The target is a T9SS type A sorting domain-containing protein from Nonlabens, possibly a single domain of it: MTTASTGEATDSSIRLYPNPAHKFIKITANNPIKSVSITEMHGRMISQTQFTGISNEQRVELAQLVSGIYFVTVKSDVGEKVEKLIVH

The starting design is a minibinder of 93 residues: HQTLEEAINDFPELYGEILRGVINPNVSLESLRRQIEEALDANRKDPGQPIEYRERKLEEIKRKARREPKRVYYEQIRMLEAFIRILKAAERQ

The two are predicted to dock like this:
Amino acid sequence: MTTASTGEATDSSIRLYPNPAHKFIKITANNPIKSVSITEMHGRMISQTQFTGISNEQRVELAQLVSGIYFVTVKSDVGEKVEKLIVH
Amino acid sequence: HQTLEEAINDFPELYGEILRGVINPNVSLESLRRQIEEALDANRKDPGQPIEYRERKLEEIKRKARREPKRVYYEQIRMLEAFIRILKAAERQ
């Protein structure tokens, strides 16, 4: 049985705030952020952004989203983190 | 065809689960209704595709959960399974 890390290990340094959110969230990490995707509760991906620079910080605008529950997947150089996001 | 309210009545556990995950149930209920209605309309236009898409996503998330169990993955799994059940029930009625 293998418990060693794979390519999708958790990057626990990833933070998203505020949550609940209204117009935007800020994402911070200890490693460069490679991508951010937002998925609706029923599984449809509504946005995905890939980054070519090296930044440990990203701002994501939410003004186009209706109120509800979303899942945000953040990928960094070392792993990923999925968070439930509540939008008002 | 079946109304949105009738489809939700067939799956009260899904409805309750979604509401508990939202700080403002009244606002989240309207969003839930829209998402269900959109998925039902998409399935009418391309039968089976909205279900197949979600089944592929479900399999992907289940793989992640097996590698590294996390509460958020199980929340995603429960939501997708519930939506798939709603879509399948609507096709049968």

The site combines strands and loops. Helix 4 of the binder lies against the target's strand residues F71, V82, E83 and K84. Helices 2, 3 and 4 meet the target loop carrying M41, H42 and G43, and helix 3 forms salt bridges with target E8 and E80. All structures and outcomes here come from a predictive model, so real binding may differ. Each mutant is made from, and compared with, the best design so far, called the template. Residues belong to the binder unless marked as the target's.

Q: R67 forms a salt bridge with target E8, Q76 rests on target F71, and M79 on target M41. What happens with R67→E, Q76→Y and M79→W?

A: The mutant is a far poorer predicted binder, and the starting design remains the template. The model cannot place it reliably, so its contacts are unknown. An acid facing target E8 and bulky rings in helix 4 are both plausible causes.

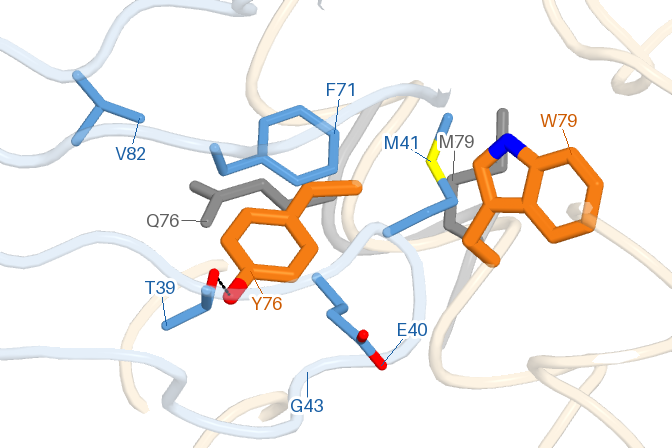
Q76→Y and M79→W near target M41, F71 and V82, with old side chains in gray, new ones in orange and target residues in blue. Throughout, dashed lines are the polar contacts of just the one model drawn; the text counts only contacts that most of the models share.

Q: The loop residues V22 and I23 make no lasting contact with the target. Do V22→D and I23→S matter?

A: Yes, the pair is predicted to strengthen binding, and this mutant becomes the template. Neither new residue holds a contact, though Q35 gains hydrogen bonds to the backbone of target M41 and H42. Polar side chains may suit an exposed loop, but the contacts offer no direct explanation.

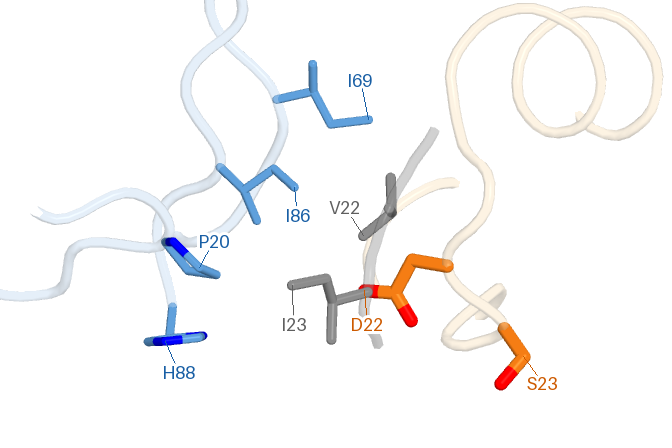
V22→D and I23→S, with target P20, I69, I86 and H88.

Q: M79 in helix 4 lies against target M41. What does M79→T do?

A: Predicted binding is about the same, and the template keeps M79. Threonine still touches target M41 and adds a hydrogen bond to its backbone, which may offset the smaller nonpolar surface.

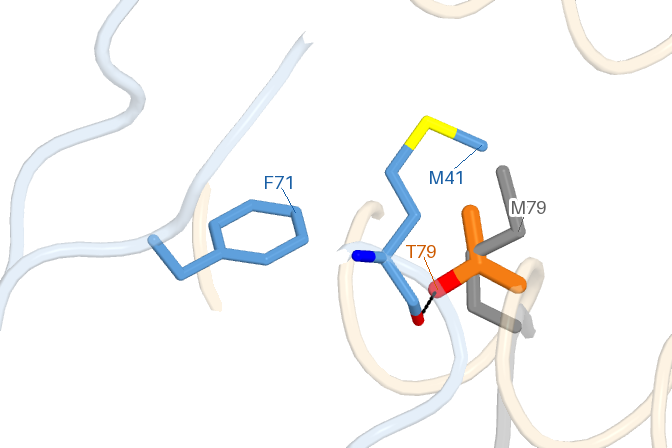
M79→T beside target M41 and F71.

Q: Y53 hydrogen-bonds to the backbone of target G43, E68 hydrogen-bonds to target T10, and Q76 meets target F71. How do Y53→L, E68→H and Q76→L fare?

A: This mutant is far inferior by the score and is dropped. No dependable binding position emerges. Leucine cannot make the side-chain hydrogen bonds of tyrosine or glutamine, which may contribute, but no single mutation can be blamed.

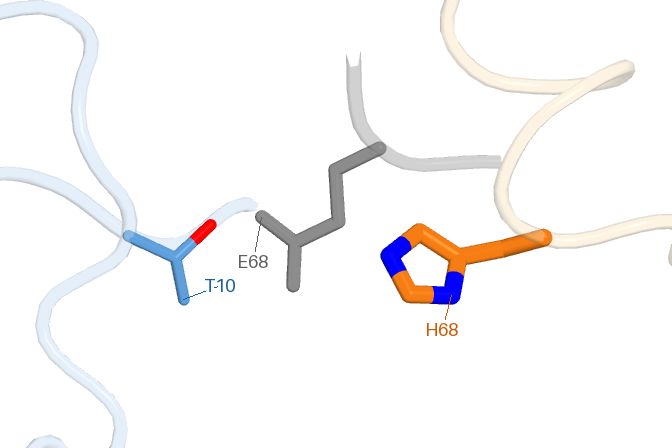
E68→H near target T10, with the mutant laid onto the template's pose.

Q: In helix 4, V72 sits against target F71 and V82, while E75 touches target F71 and forms a salt bridge with target K84. What follows from V72→F and E75→Q?

A: Together they are predicted to weaken binding greatly, so the template stands. The model is unsure where this binder sits. Phenylalanine may be too large for the valine's space, and glutamine lacks the charge for the salt bridge.

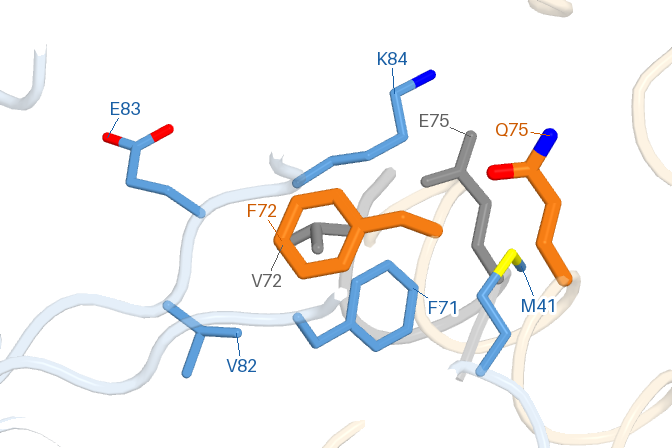
V72→F and E75→Q among target F71, V82, E83 and K84.

Q: L19 in helix 1 grazes target I69 and K84. Q35 in helix 2 lies along target E40, M41 and H42, with hydrogen bonds to that loop's backbone, and M79 touches target M41. What about L19→Y, Q35→H and M79→Q?

A: The result is a poorer predicted binder and is not kept. In a shifted pose, Y19 and Q79 touch target M41, and H35 hydrogen-bonds to target H42. V27 leaves target S67, and R54 loses a hydrogen bond to target H42, so the new contacts perhaps fail to repay those given up.

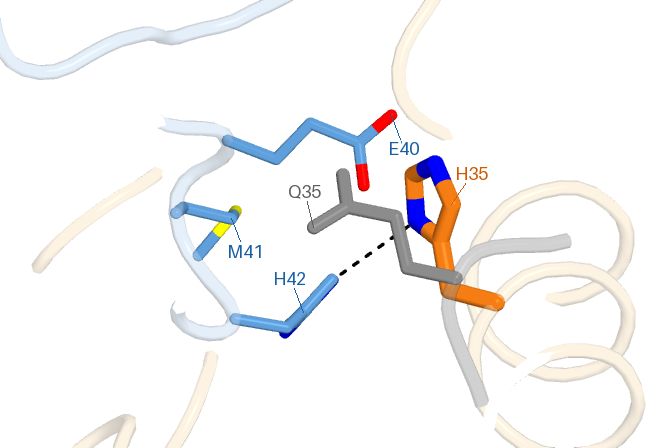
Q35→H beside target E40, M41 and H42.

Q: L32 in helix 2 presses on target M41. What is the effect of swapping it for its isomer, L32→I?

A: The mutant is predicted to bind more tightly and becomes the template. I32 only brushes target M41, but the binder shifts, bringing Y15 against target M41 and I69 with a hydrogen bond to the latter's backbone. Q35 and Y53 lose their hydrogen bonds to the target loop's backbone. Branching closer to the main chain seems to favor a pose that engages helix 1.

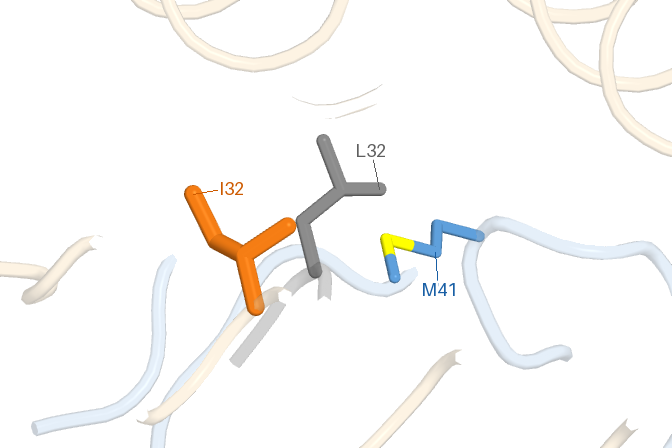
L32→I beside target M41, with the old binder laid onto the new pose.

Q: Y15 now touches target M41, G68 and I69 and hydrogen-bonds to the target backbone. How does Y15→H compare?

A: It is inferior by the score, and Y15 stays. Histidine keeps no stable contact, the pose moves, and L19 and P25 lose their hold on target I86. The shorter side chain probably cannot match tyrosine's reach.

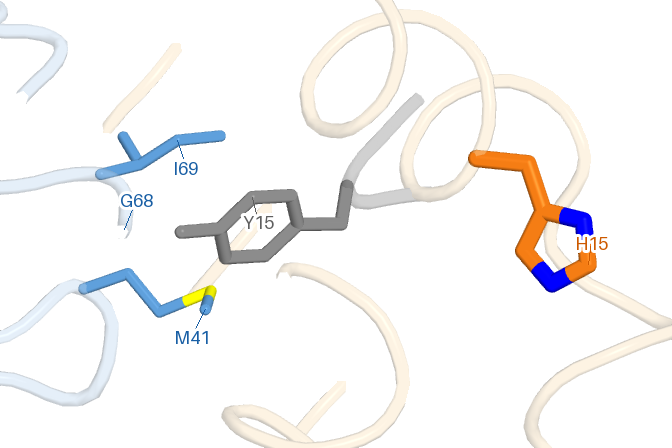
Y15→H with target M41, G68 and I69.

Q: The loop residue N26 has no consistent partner on the target. What does N26→L bring?

A: It gives a better predicted binder and is carried forward. Leucine makes only glancing contact with target H88, while P25 comes away from target I86. These small changes do not explain the gain.

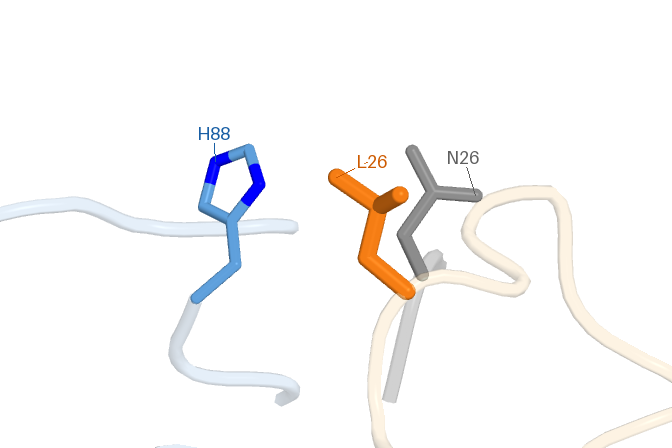
N26→L near target H88.

Q: E75 and Q76 both lie on target F71, and E75 pairs with target K84. What do E75→D and Q76→L do?

A: The mutant is predicted to bind much more weakly and is discarded. Both new residues still touch target F71, and D75 keeps the salt bridge, although R63 loses its own with target E8. The contacts hardly account for so large a drop; glutamate's length or glutamine's polar amide may matter.

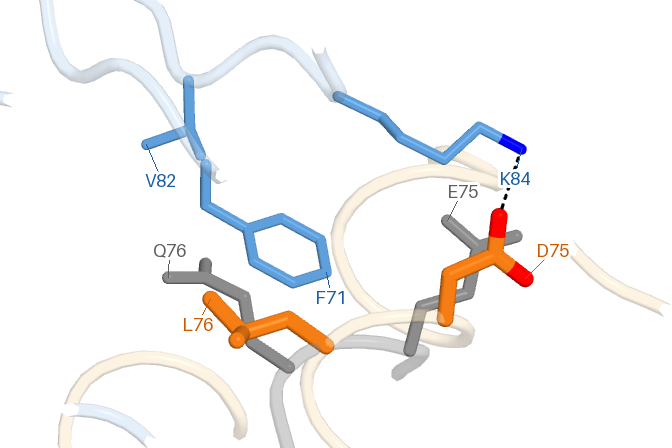
E75→D and Q76→L with target F71, V82 and K84.

Q: P12 and G21 in helix 1 have no regular target contact, while Q35 touches target M41 and hydrogen-bonds to the backbone of target S67. What comes of P12→I, G21→A and Q35→R?

A: The combination is superior by the score and becomes the template. R35 keeps those contacts, reaches target V66 and forms a salt bridge with target E40. I18 also meets target I69, and D46 pairs with target R44. The added charge pairing may help, as may removing proline and glycine from a helix, but their shares cannot be separated.

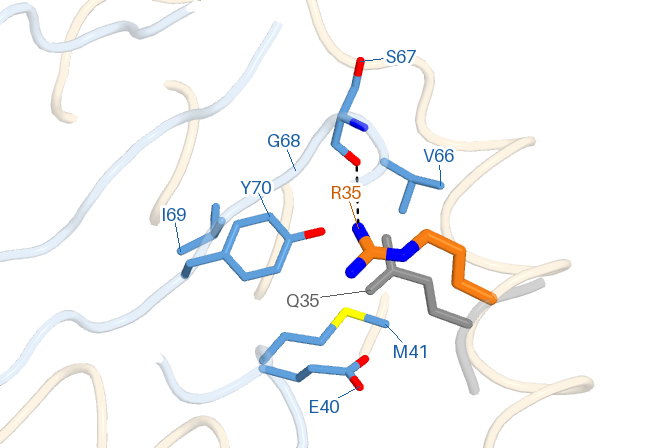
Q35→R among target E40, M41, V66 and S67.

Q: V72 nestles among target F71, V82, E83 and K84. How does the similarly shaped V72→T fare?

A: It is predicted to weaken binding, so valine is retained. T72 keeps these neighbors except target K84, and I18 loses its backbone hydrogen bond to that same lysine. A hydroxyl in place of a methyl probably suits this largely nonpolar patch less well.

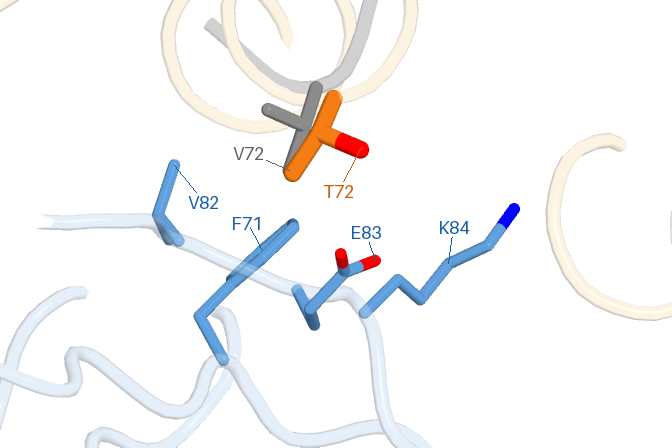
V72→T against target F71, V82, E83 and K84.

Q: In helix 2, A39 touches target H42 and N43 skims target R44. In helix 3, R54 hydrogen-bonds to the side chain and backbone of target H42. What about A39→I, N43→M and R54→K?

A: This mutant is a better predicted binder and takes over as the template. Around target H42, I39 makes contact, M43 just reaches, and K54 keeps the hydrogen bond to the backbone. S23 gains target P20 and P25 regains target I86, though R35 leaves target V66 and S67 and D46 loses its salt bridge. Fuller nonpolar cover of the histidine is one possible reason.

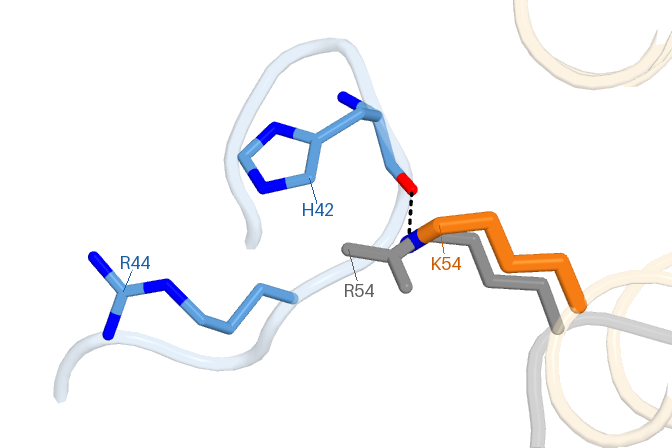
R54→K near target H42 and R44.

Q: D22 now forms a salt bridge with target K84, and Y73 in helix 4 leans on target V82. What is the result of D22→E and Y73→F?

A: The mutant is predicted to bind more weakly, leaving the template unchanged. Both contacts survive, and E22 also touches target I86. However, I18 loses its backbone hydrogen bond to target K84, and S23 leaves target P20. The longer acid may displace the binder's loop, or the tyrosine hydroxyl may be missed.

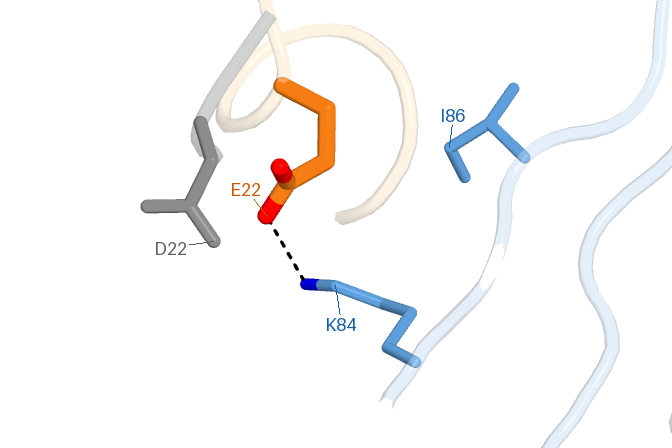
D22→E beside target K84 and I86.

Q: D22 pairs with target K84, R35 pairs with target E40 and touches target M41, and K54 hydrogen-bonds to the backbone of target H42. How do D22→V, R35→Q and K54→Y compare?

A: They make a poorer predicted binder and are set aside. The pose shifts, with V22 on target K84 and I86, Q35 bonded to the backbone of target S67, and Y54 on target H42 and G43. The lost salt bridges are a likely cost.

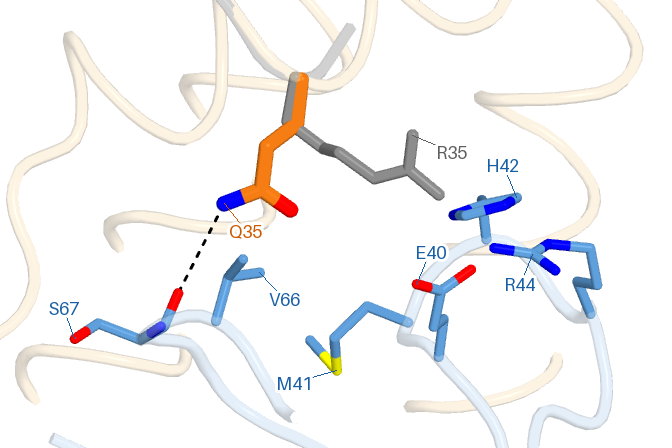
R35→Q with target E40, M41, R44 and S67.

Q: Y73 rests on target V82. What happens with Y73→K alone?

A: By the score it is far inferior, and tyrosine stays. Lysine touches target F71, V82 and E83, but I18, S23 and P25 lose contacts with target K84, P20 and I86, respectively. A flexible, charged chain may seat helix 4 less well than a ring, even with more neighbors.

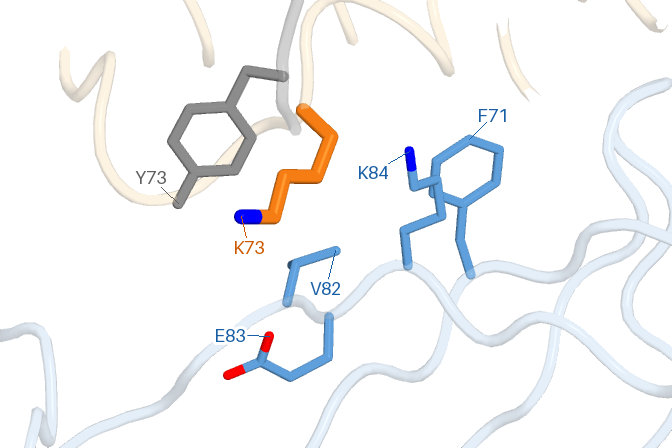
Y73→K among target F71, V82, E83 and K84.

Q: I36 in helix 2 lightly contacts target M41, K64 in helix 3 forms a salt bridge with target E80, and F83 in helix 4 lies on target H42. What do I36→L, K64→Y and F83→M do?

A: They are predicted to weaken binding sharply and are not adopted. L36 meets target M41, Y64 hydrogen-bonds to target E80 and touches target V82, and M83 stays on target H42. I18, S23 and P25 again lose contacts. Giving up the salt bridge or the aromatic ring at 83 could be responsible.

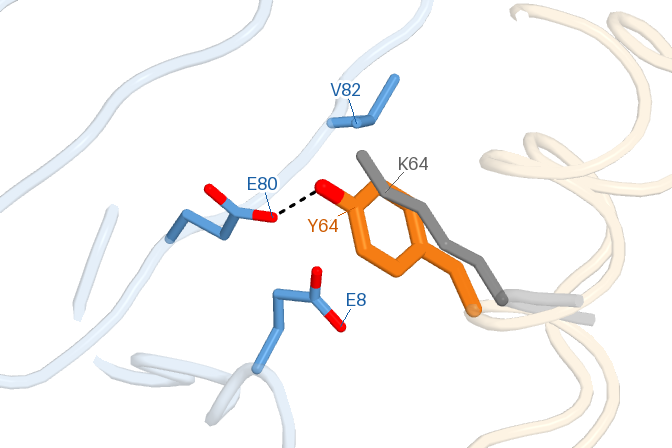
K64→Y near target E8, E80 and V82.

The best design, a far better predicted binder than the start, carries P12→I, G21→A, V22→D, I23→S, N26→L, L32→I, Q35→R, A39→I, N43→M and R54→K: HQTLEEAINDFIELYGEILRADSNPLVSLESIRRRIEEILDAMRKDPGQPIEYKERKLEEIKRKARREPKRVYYEQIRMLEAFIRILKAAERQ

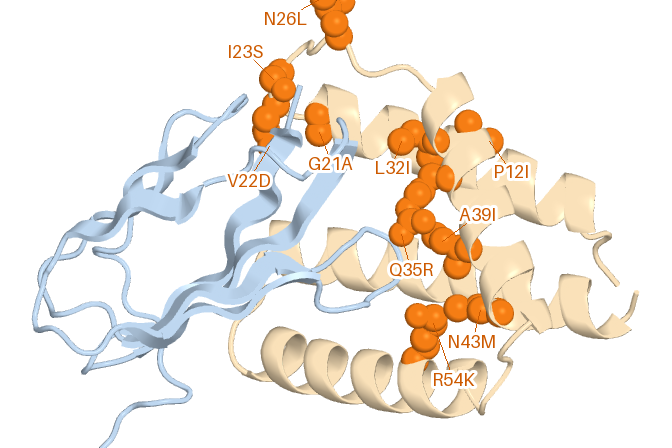
The final complex, with the target in pale blue, the binder in pale orange and side chains that differ from the start as orange spheres.

The predictions favor a binder that covers the target's strands and its M41–H42 loop with well-fitted nonpolar and aromatic side chains. Single mutations give the clearest preferences: tyrosine at 15 to reach target M41 and I69, isoleucine at 32, valine at 72 against target F71 and V82, and tyrosine over lysine at 73. Leucine at 26 is also favored, for unclear reasons, and position 79 accepts methionine or threonine.

Evidence from combined mutations is less direct. It supports Q76 on target F71, I39 and F83 on target H42, and a rim of complementary charges, with D22 and E75 facing target K84, R35 facing target E40, K64 facing target E80 and R67 facing target E8. The predictions disfavor shortening Y15, making 72 polar or putting lysine at 73, along with combinations that remove those salt bridges or replace Q76. Several poorer predicted binders also lose the hydrogen bond between the I18 backbone and target K84, which suggests it is worth preserving.